# Mutations at a nanobody interface with a PTS EIIB domain

Target sequence: MDRDRGRGAVPRAARGTARGGGGGDVNDPGVSDEEIARALVALVGGVGNIEAVTSCAVRVRFVLRDFGAVDEDGVRGVPGVVMVARQAGQFQVVLGGRAIPVLRAVRGVLGA

Starting nanobody (VHH) sequence: EVQLVESGGGLVQAGGSLRLSCVASGITISGRMMAWYRQPPGNERDWVATIFQSLTRYADSVKGRFTVSRDNAKNTLYLQMNSLEPEDTATYYCWDTRDDIWGQGTLVTVSS

The predicted pose of the binder on its target:
Amino acid sequence: MDRDRGRGAVPRAARGTARGGGGGDVNDPGVSDEEIARALVALVGGVGNIEAVTSCAVRVRFVLRDFGAVDEDGVRGVPGVVMVARQAGQFQVVLGGRAIPVLRAVRGVLGA
Amino acid sequence: EVQLVESGGGLVQAGGSLRLSCVASGITISGRMMAWYRQPPGNERDWVATIFQSLTRYADSVKGRFTVSRDNAKNTLYLQMNSLEPEDTATYYCWDTRDDIWGQGTLVTVSS
Repeated sequence: MDRDRGRGAVPRAARGTARGGGGGDVNDPGVSDEEIARALVALVGGVGNIEAVTSCAVRVRFVLRDFGAVDEDGVRGVPGVVMVARQAGQFQVVLGGRAIPVLRAVRGVLGA
Repeated sequence: EVQLVESGGGLVQAGGSLRLSCVASGITISGRMMAWYRQPPGNERDWVATIFQSLTRYADSVKGRFTVSRDNAKNTLYLQMNSLEPEDTATYYCWDTRDDIWGQGTLVTVSS
């Protein structure tokens, strides 16, 4: 019996079945890239706030509906993030050599 | 069902210490990126600290004073807060980045 126990009167309490899917070794680039990607998606305002995502060799670039939803300090707190920038109408996250695998993981979270 | 429950908040004088706990149920926090946030009265939620495996990052305002840790056997995330200042007064929340789940918060009041 998987009943939700969230409290409706508090700040967001998510409902859900505990289905931890990616608890693998942090040294595995694919697993770490997935955790980084999920954190970034939430910190830029969630799936519904992302219009497009691309990368170059070192950056993941988000086109967002509402830049006010971005938690920049939270993004800087994600291990693997070097710095952030707002350029060319995008919110950009510098990830160095992890940029392309993290982009791939972000697209997986978005369902693309 | 995933639920995060914070505790350990209270009234403390400046210079004092508190340890906050966040007990998770419905998930295993081991291997997850977890974070602490705080919301000062009348203000936006601010990032405090993030932990991923053994890696930790801290907001500049708390660095050297706060320590995030976890006890995987108790499925509990901790925030040790030392040298508290009145500016640390806030409701403190823990956050599960993977499932985007927040606890209901625990209030910390630091008096001068």

The target was a PTS EIIB type-1 domain-containing protein from Cellulomonas. The site comprised helical residues between Glu35 and Leu43 and between Asp73 and Gly77, along with the loop residues Pro29 to Val31, Asp71, and Val78 to Val81. The nanobody approached it with all three CDRs and with framework residues, including Tyr37 and Trp47. Residues are numbered sequentially along each chain, without an antibody numbering scheme.

All structures were generated by modelling, and all effects on binding were computed from them rather than measured. Each step mutated the current lead, initially the starting nanobody, and was compared with it.

## 1. F52R + R98S

Incorporating F52R + R98S was predicted to leave affinity about the same. In CDR3, Arg98 had formed a salt bridge with target Glu35, lain against Arg38 and hydrogen-bonded to the Gly22 backbone, whereas Ser98 only grazed Glu35 and Arg38. In CDR2, Phe52 had rested on target Ser32, Glu35 and Pro79. Arg52 instead contacted Gly30 and Val31, hydrogen-bonded to the Gly30 backbone and formed its own salt bridge with Glu35. The new charge pair may have compensated for the lost one. Neither mutation was kept.

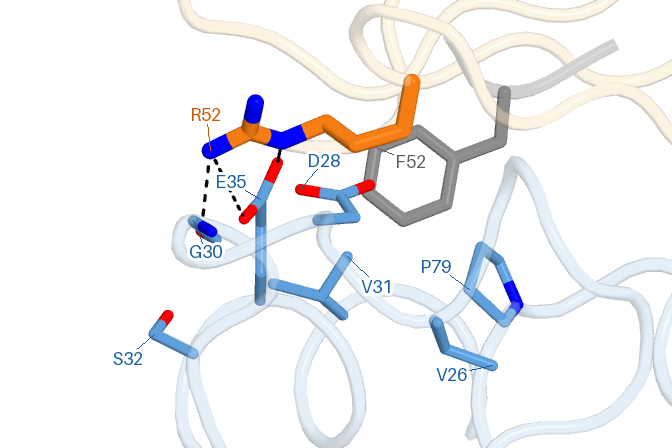
F52R near target Gly30, Val31, Glu35 and Pro79, with the old side chain in gray, the new one in orange and target residues in blue. Each close-up shows one of several predicted models, with close polar atoms joined by dashes; some don't hold up in repeat predictions, and the text doesn't count them.

## 2. R57G

In comparison to the current lead, the binder carrying R57G showed a large loss of predicted affinity. Arg57 of CDR2 had hydrogen-bonded to the backbone of target Arg76, Val78 and Val81 and lain against Gly77 and Val78. A guanidinium group can donate to several carbonyls at once, which suits exposed backbone where a helix gives way to a loop. Glycine offers no such group, and the variant could not be placed reliably on the target. Arg57 was retained.

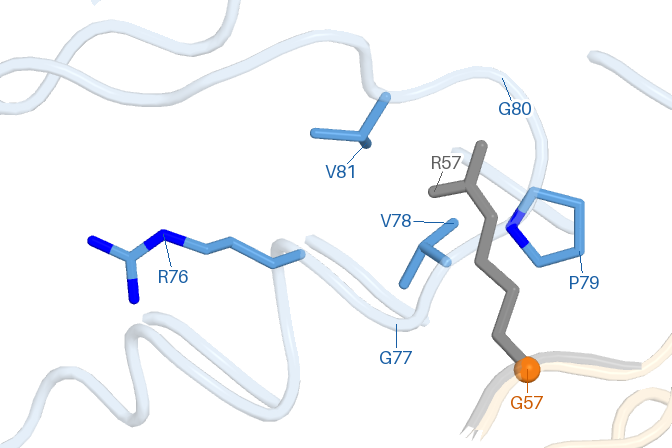
R57G superposed on the earlier pose, beside target Arg76 to Val81.

## 3. T97V

Had T97V been adopted, modelled binding would probably have been little affected. Thr97 in CDR3 and the similarly shaped valine both rested on target Ala39, suggesting that the threonine hydroxyl was dispensable. The binder shifted and its Gln53 gained a hydrogen bond to the target Gly30 backbone, without evident net benefit. The current lead was unchanged.

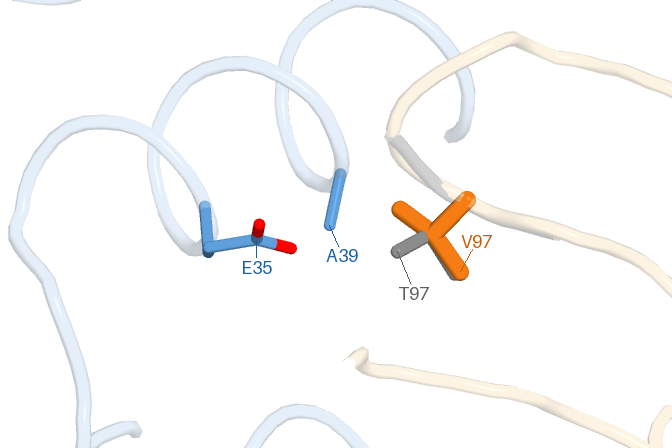
T97V near target Glu35 and Ala39, with the old binder superposed on the new pose.

## 4. R98I

Incorporating R98I was predicted to reduce affinity sharply. Ile98 still touched target Glu35, but the salt bridge, the Arg38 contact and the hydrogen bond to Gly22 were gone. As the binder moved, its Arg57 also stopped packing against target Val78. Unlike in step 1, no replacement arginine paired with Glu35, so leaving this carboxylate without a positive partner was a plausible cause. The mutation was discarded.

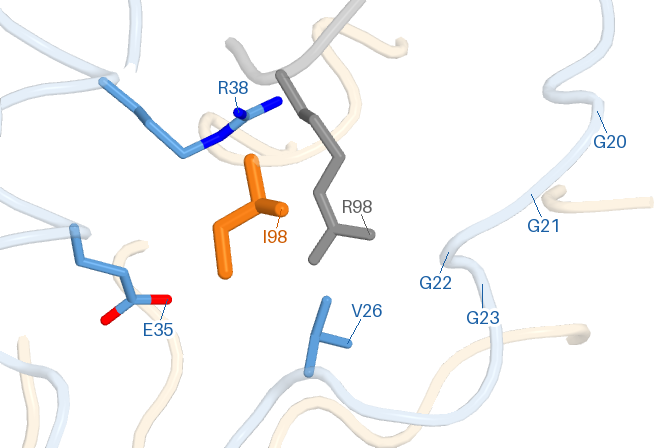
R98I near target Gly22, Glu35 and Arg38.

## 5. M33F

Relative to the current lead, the binder carrying M33F showed a large drop in predicted affinity. Met33 of CDR1 had lain among target Glu35, Ile36, Val78 and Pro79, with a backbone hydrogen bond to Glu35. Phe33 reached Ala39 and kept Val78 and Pro79 but lost Glu35 and Ile36. Binder Phe52 also left target Ser32, and binder Arg57 lost its packing on Val78. The rigid ring may have fitted poorly between helix and loop, displacing its neighbours. Met33 stayed.

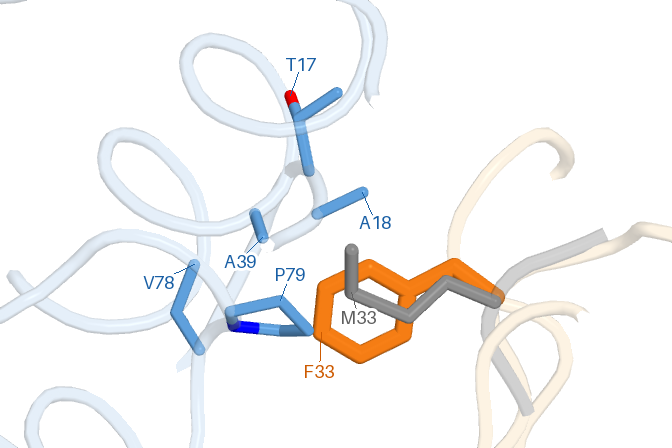
M33F near target Ala39, Val78 and Pro79, with the old binder superposed on the new pose.

## 6. G26A

If G26A were made, binding would be expected to remain much as it was. Neither glycine nor alanine at this CDR1 position made a persistent target contact. Although the pose moved, the added methyl group apparently mattered little, and it was not carried forward.

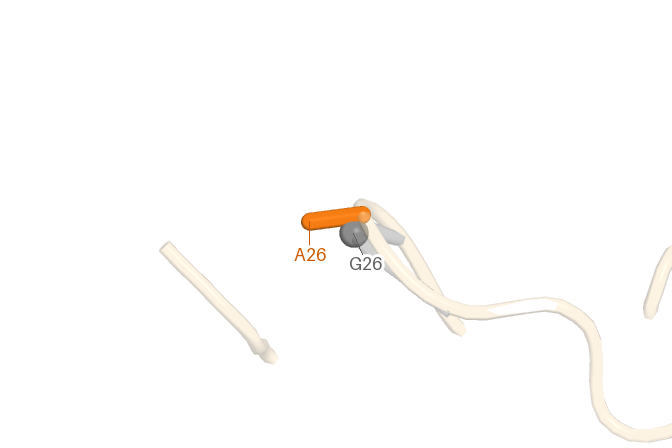
G26A with the old binder superposed on the new pose and no target residue close enough to be drawn.

## 7. F52L

Incorporating F52L was predicted to boost affinity. Leu52 preserved the contacts with target Glu35 and Pro79 and gave up Ser32. The binder shifted, bringing its Met33 against target Ala39. The smaller hydrophobic side chain may have let Met33 settle more fully against the helix. This variant became the current lead.

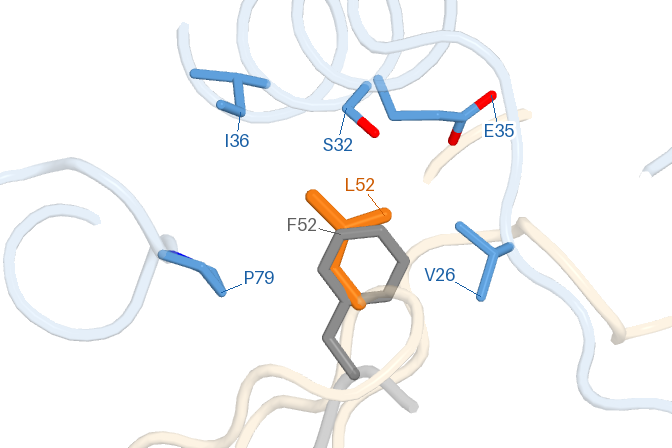
F52L near target Ser32, Glu35, Ile36 and Pro79.

## 8. Q53E + L55I

Compared with the current lead, the binder carrying Q53E + L55I showed essentially no change in predicted affinity. In CDR2, Gln53 had hydrogen-bonded to target Ser32, whereas Glu53 lay against Gly30. Ile55 rested on target Pro79 as Leu55 had, consistent with either aliphatic side chain suiting the nonpolar proline ring. The individual effects were not separated, and neither mutation was kept.

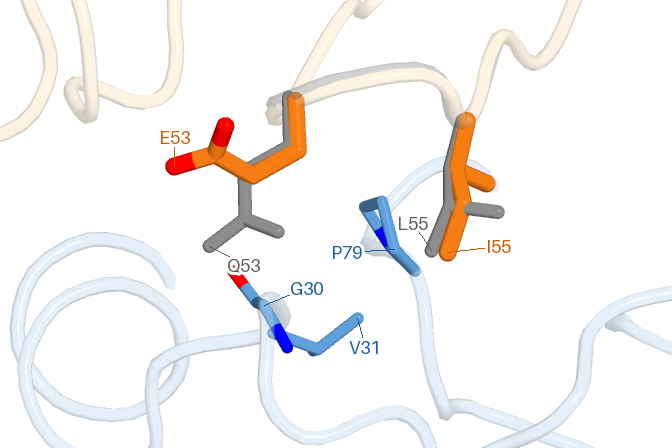
Q53E + L55I near target Gly30, Val31 and Pro79, with the old binder superposed on the new pose.

## 9. S30H + M33K

Had S30H + M33K been adopted, predicted binding would have been severely compromised. The variant gave no dependable pose, so its contacts could not be assessed. In CDR1, Ser30 had made no lasting target contact, while Met33 had lain against target Ile36, Ala39, Val78 and Pro79. Placing a charge in that nonpolar patch was a likely problem, although this pair could not apportion the loss. Both mutations were dropped.

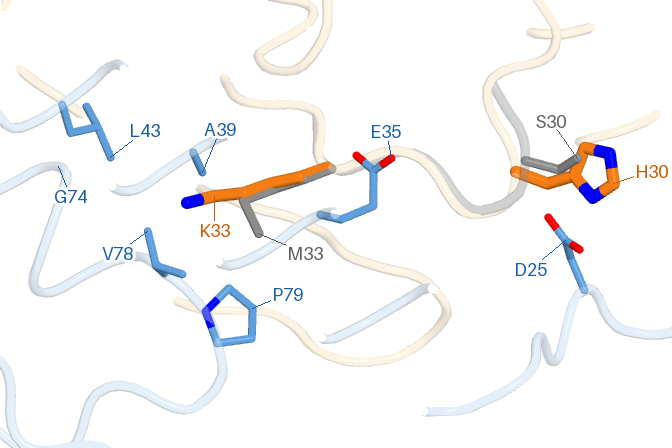
S30H + M33K superposed on the earlier pose, near target Glu35, Ala39, Val78 and Pro79.

## 10. L55W

Incorporating L55W was predicted to reduce affinity greatly. Trp55 kept the contact with target Pro79 and added one with Asp28, but the binder shifted. Its Met33 left target Ile36, its Arg57 lost the hydrogen bond to Val81, and its Arg98 lost the salt bridge with Glu35. The bulky indole apparently could be accommodated only at the expense of interactions elsewhere. Leu55 was retained.

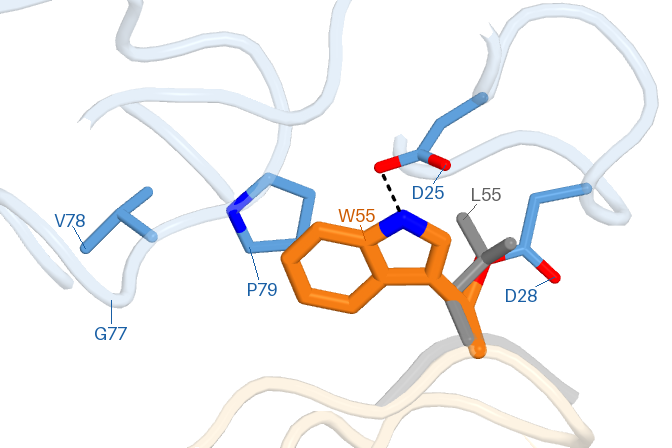
L55W near target Asp28 and Pro79, with the old binder superposed on the new pose.

## 11. G31N

In comparison to the current lead, the binder carrying G31N showed no appreciable change in predicted affinity. Both residues at this CDR1 position only brushed target Glu35, and the new amide found no stable hydrogen-bond partner on the target. The mutation was not kept.

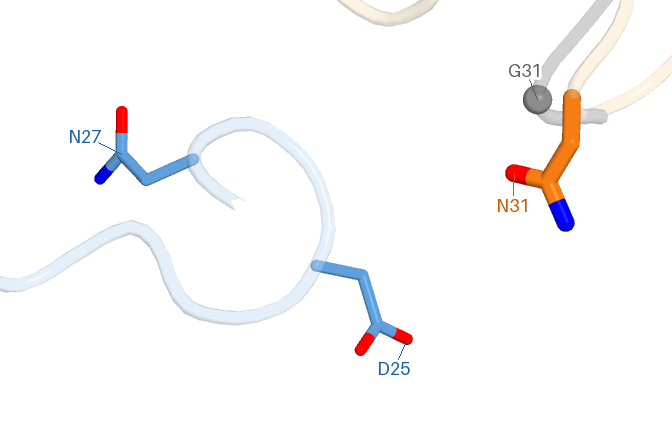
G31N near target Asp25 and Asn27.

## 12. R57Y

If R57Y were made, binding would be expected to suffer badly. As with glycine here, no reliable pose emerged. Tyrosine supplies bulk and a hydroxyl, but cannot reproduce the spread of donors with which Arg57 engaged the backbone of target Arg76, Val78 and Val81. Together, the two substitutions suggested that this network anchored the binder. Arg57 remained.

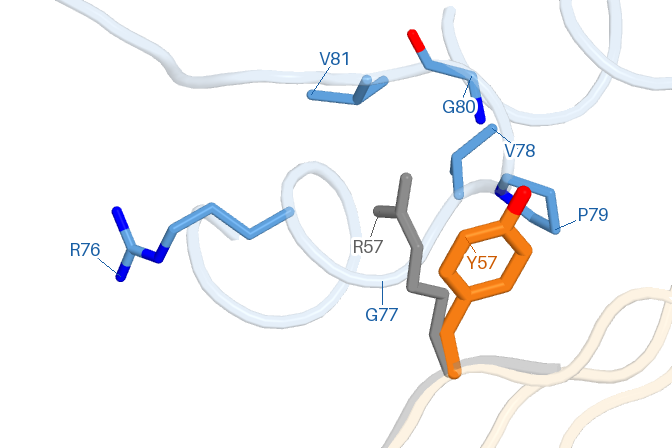
R57Y superposed on the earlier pose, beside target Arg76 to Val81.

## 13. T97S

Incorporating T97S was predicted to increase affinity. Ser97 still rested on target Ala39, but the pose adjusted so that binder Arg98 no longer lay close to the like charge of target Arg38. Since valine had been neutral here in an earlier background, removing the side-chain branch may have given CDR3 room to ease this repulsion. The variant, carrying F52L + T97S, became the current lead.

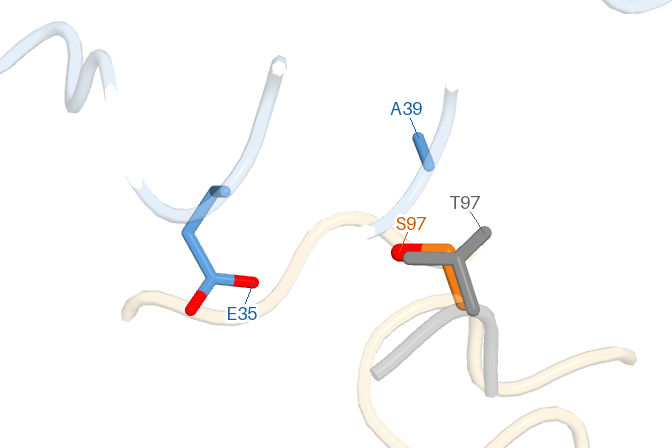
T97S near target Glu35 and Ala39, with the old binder superposed on the new pose.

## 14. M33K

Relative to the current lead, the binder carrying M33K alone showed a loss of predicted affinity. It adopted a different pose, in which Lys33 formed a salt bridge with target Asp28 and touched Val31. The contacts of Met33 with target Ile36, Ala39, Val78 and Pro79 were lost, as was its backbone hydrogen bond to Glu35. The new charge pair apparently did not repay abandoning the nonpolar patch, and the mutation was discarded.

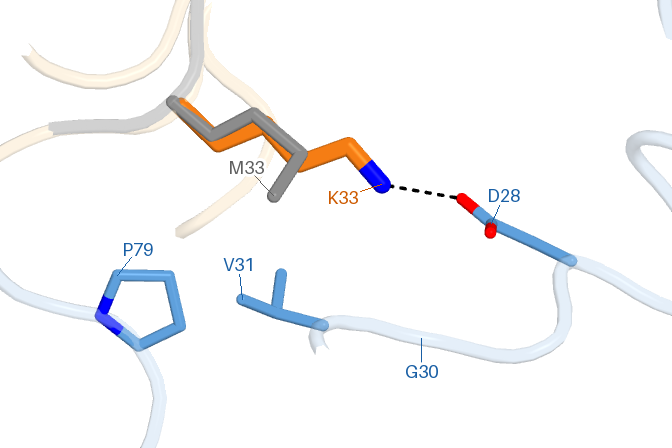
M33K near target Asp28, Val31 and Pro79, with the old binder superposed on the new pose.

## 15. M33I + L52F

With M33I + L52F in place, binding was predicted to improve. Ile33 lay against target Val31, Glu35 and Pro79, giving up the backbone hydrogen bond and the Ile36, Ala39 and Val78 contacts of methionine. The restored Phe52 covered target Pro29, Gly30 and Val31, rather than Glu35 and Pro79 as Leu52 had. Binder Thr50 gained contact with target Gly77 and binder Arg98 packed against Glu35, while binder Trp95 left Ala42.

Because leucine had been preferred at position 52 alongside Met33, the two positions may have been coupled, although neither mutation could be credited alone. Both were carried into the current lead.

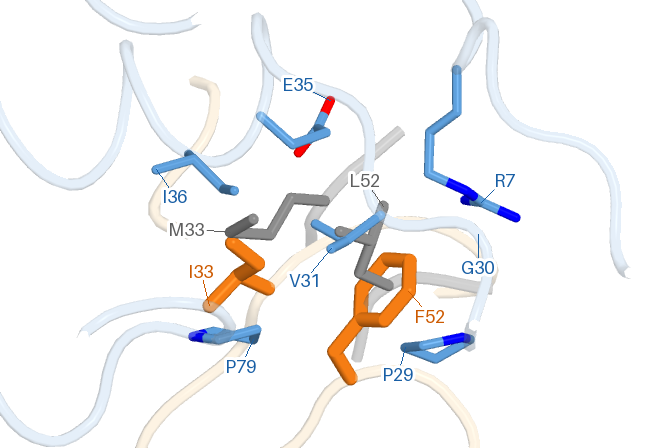
M33I + L52F near target Pro29, Gly30, Val31, Glu35 and Pro79.

## 16. R32K

Incorporating R32K was predicted to reduce affinity. Arginine and lysine at this CDR1 position both made only marginal contact with target Glu35, so direct contacts did not explain the result. The pose shifted, however, returning binder Arg98 to the vicinity of target Arg38, and renewed repulsion may have contributed. Arg32 was retained.

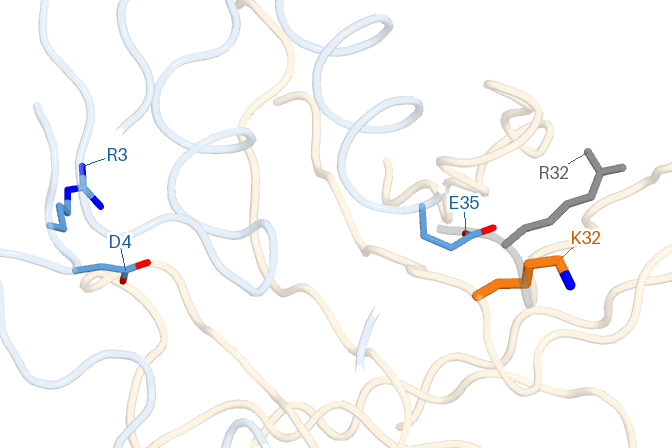
R32K near target Arg3, Asp4 and Glu35.

## The final design

The best design overall came from step 15, and its predicted binding was far better than that of the starting nanobody. It differed from the start only by M33I + T97S, since position 52 had reverted to phenylalanine. Its interface was modelled with confidence.

Final sequence: EVQLVESGGGLVQAGGSLRLSCVASGITISGRIMAWYRQPPGNERDWVATIFQSLTRYADSVKGRFTVSRDNAKNTLYLQMNSLEPEDTATYYCWDSRDDIWGQGTLVTVSS

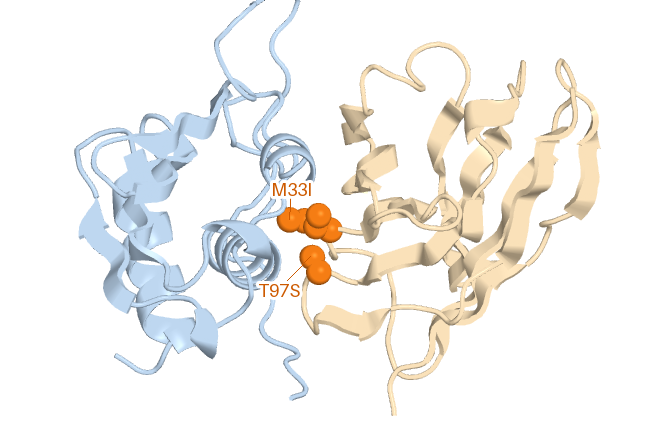
The whole final complex, with the target in pale blue, the binder in pale orange and the side chains that differ from the start as orange spheres.

## What the predictions favor at this site

The predictions favored two polar anchors: binder Arg57, donating hydrogen bonds to the backbone of target Arg76, Val78 and Val81, and a positive partner for target Glu35. Binder Arg98 supplied the latter, preferably held away from the charge of target Arg38 and next to a small Ser97 on target Ala39.

Nonpolar side chains were favored around target Pro79 and the Pro29 to Val31 loop. Binder position 33 suited methionine or isoleucine, best paired with Leu52 or Phe52 respectively, and position 55 suited a medium aliphatic residue. Binder Tyr37 on target Asp71, Trp47 on Asp73, Gly74 and Gly77, and Trp95 on Ala39 and Leu43 also contributed contacts, but were never varied.

The models argued against replacing Arg57, leaving target Glu35 unpaired, placing lysine or phenylalanine at position 33, or enlarging position 55 to tryptophan. Peripheral changes at binder positions 26 and 31 offered no predicted gain, and even the conservative swap of Arg32 for lysine carried a predicted cost.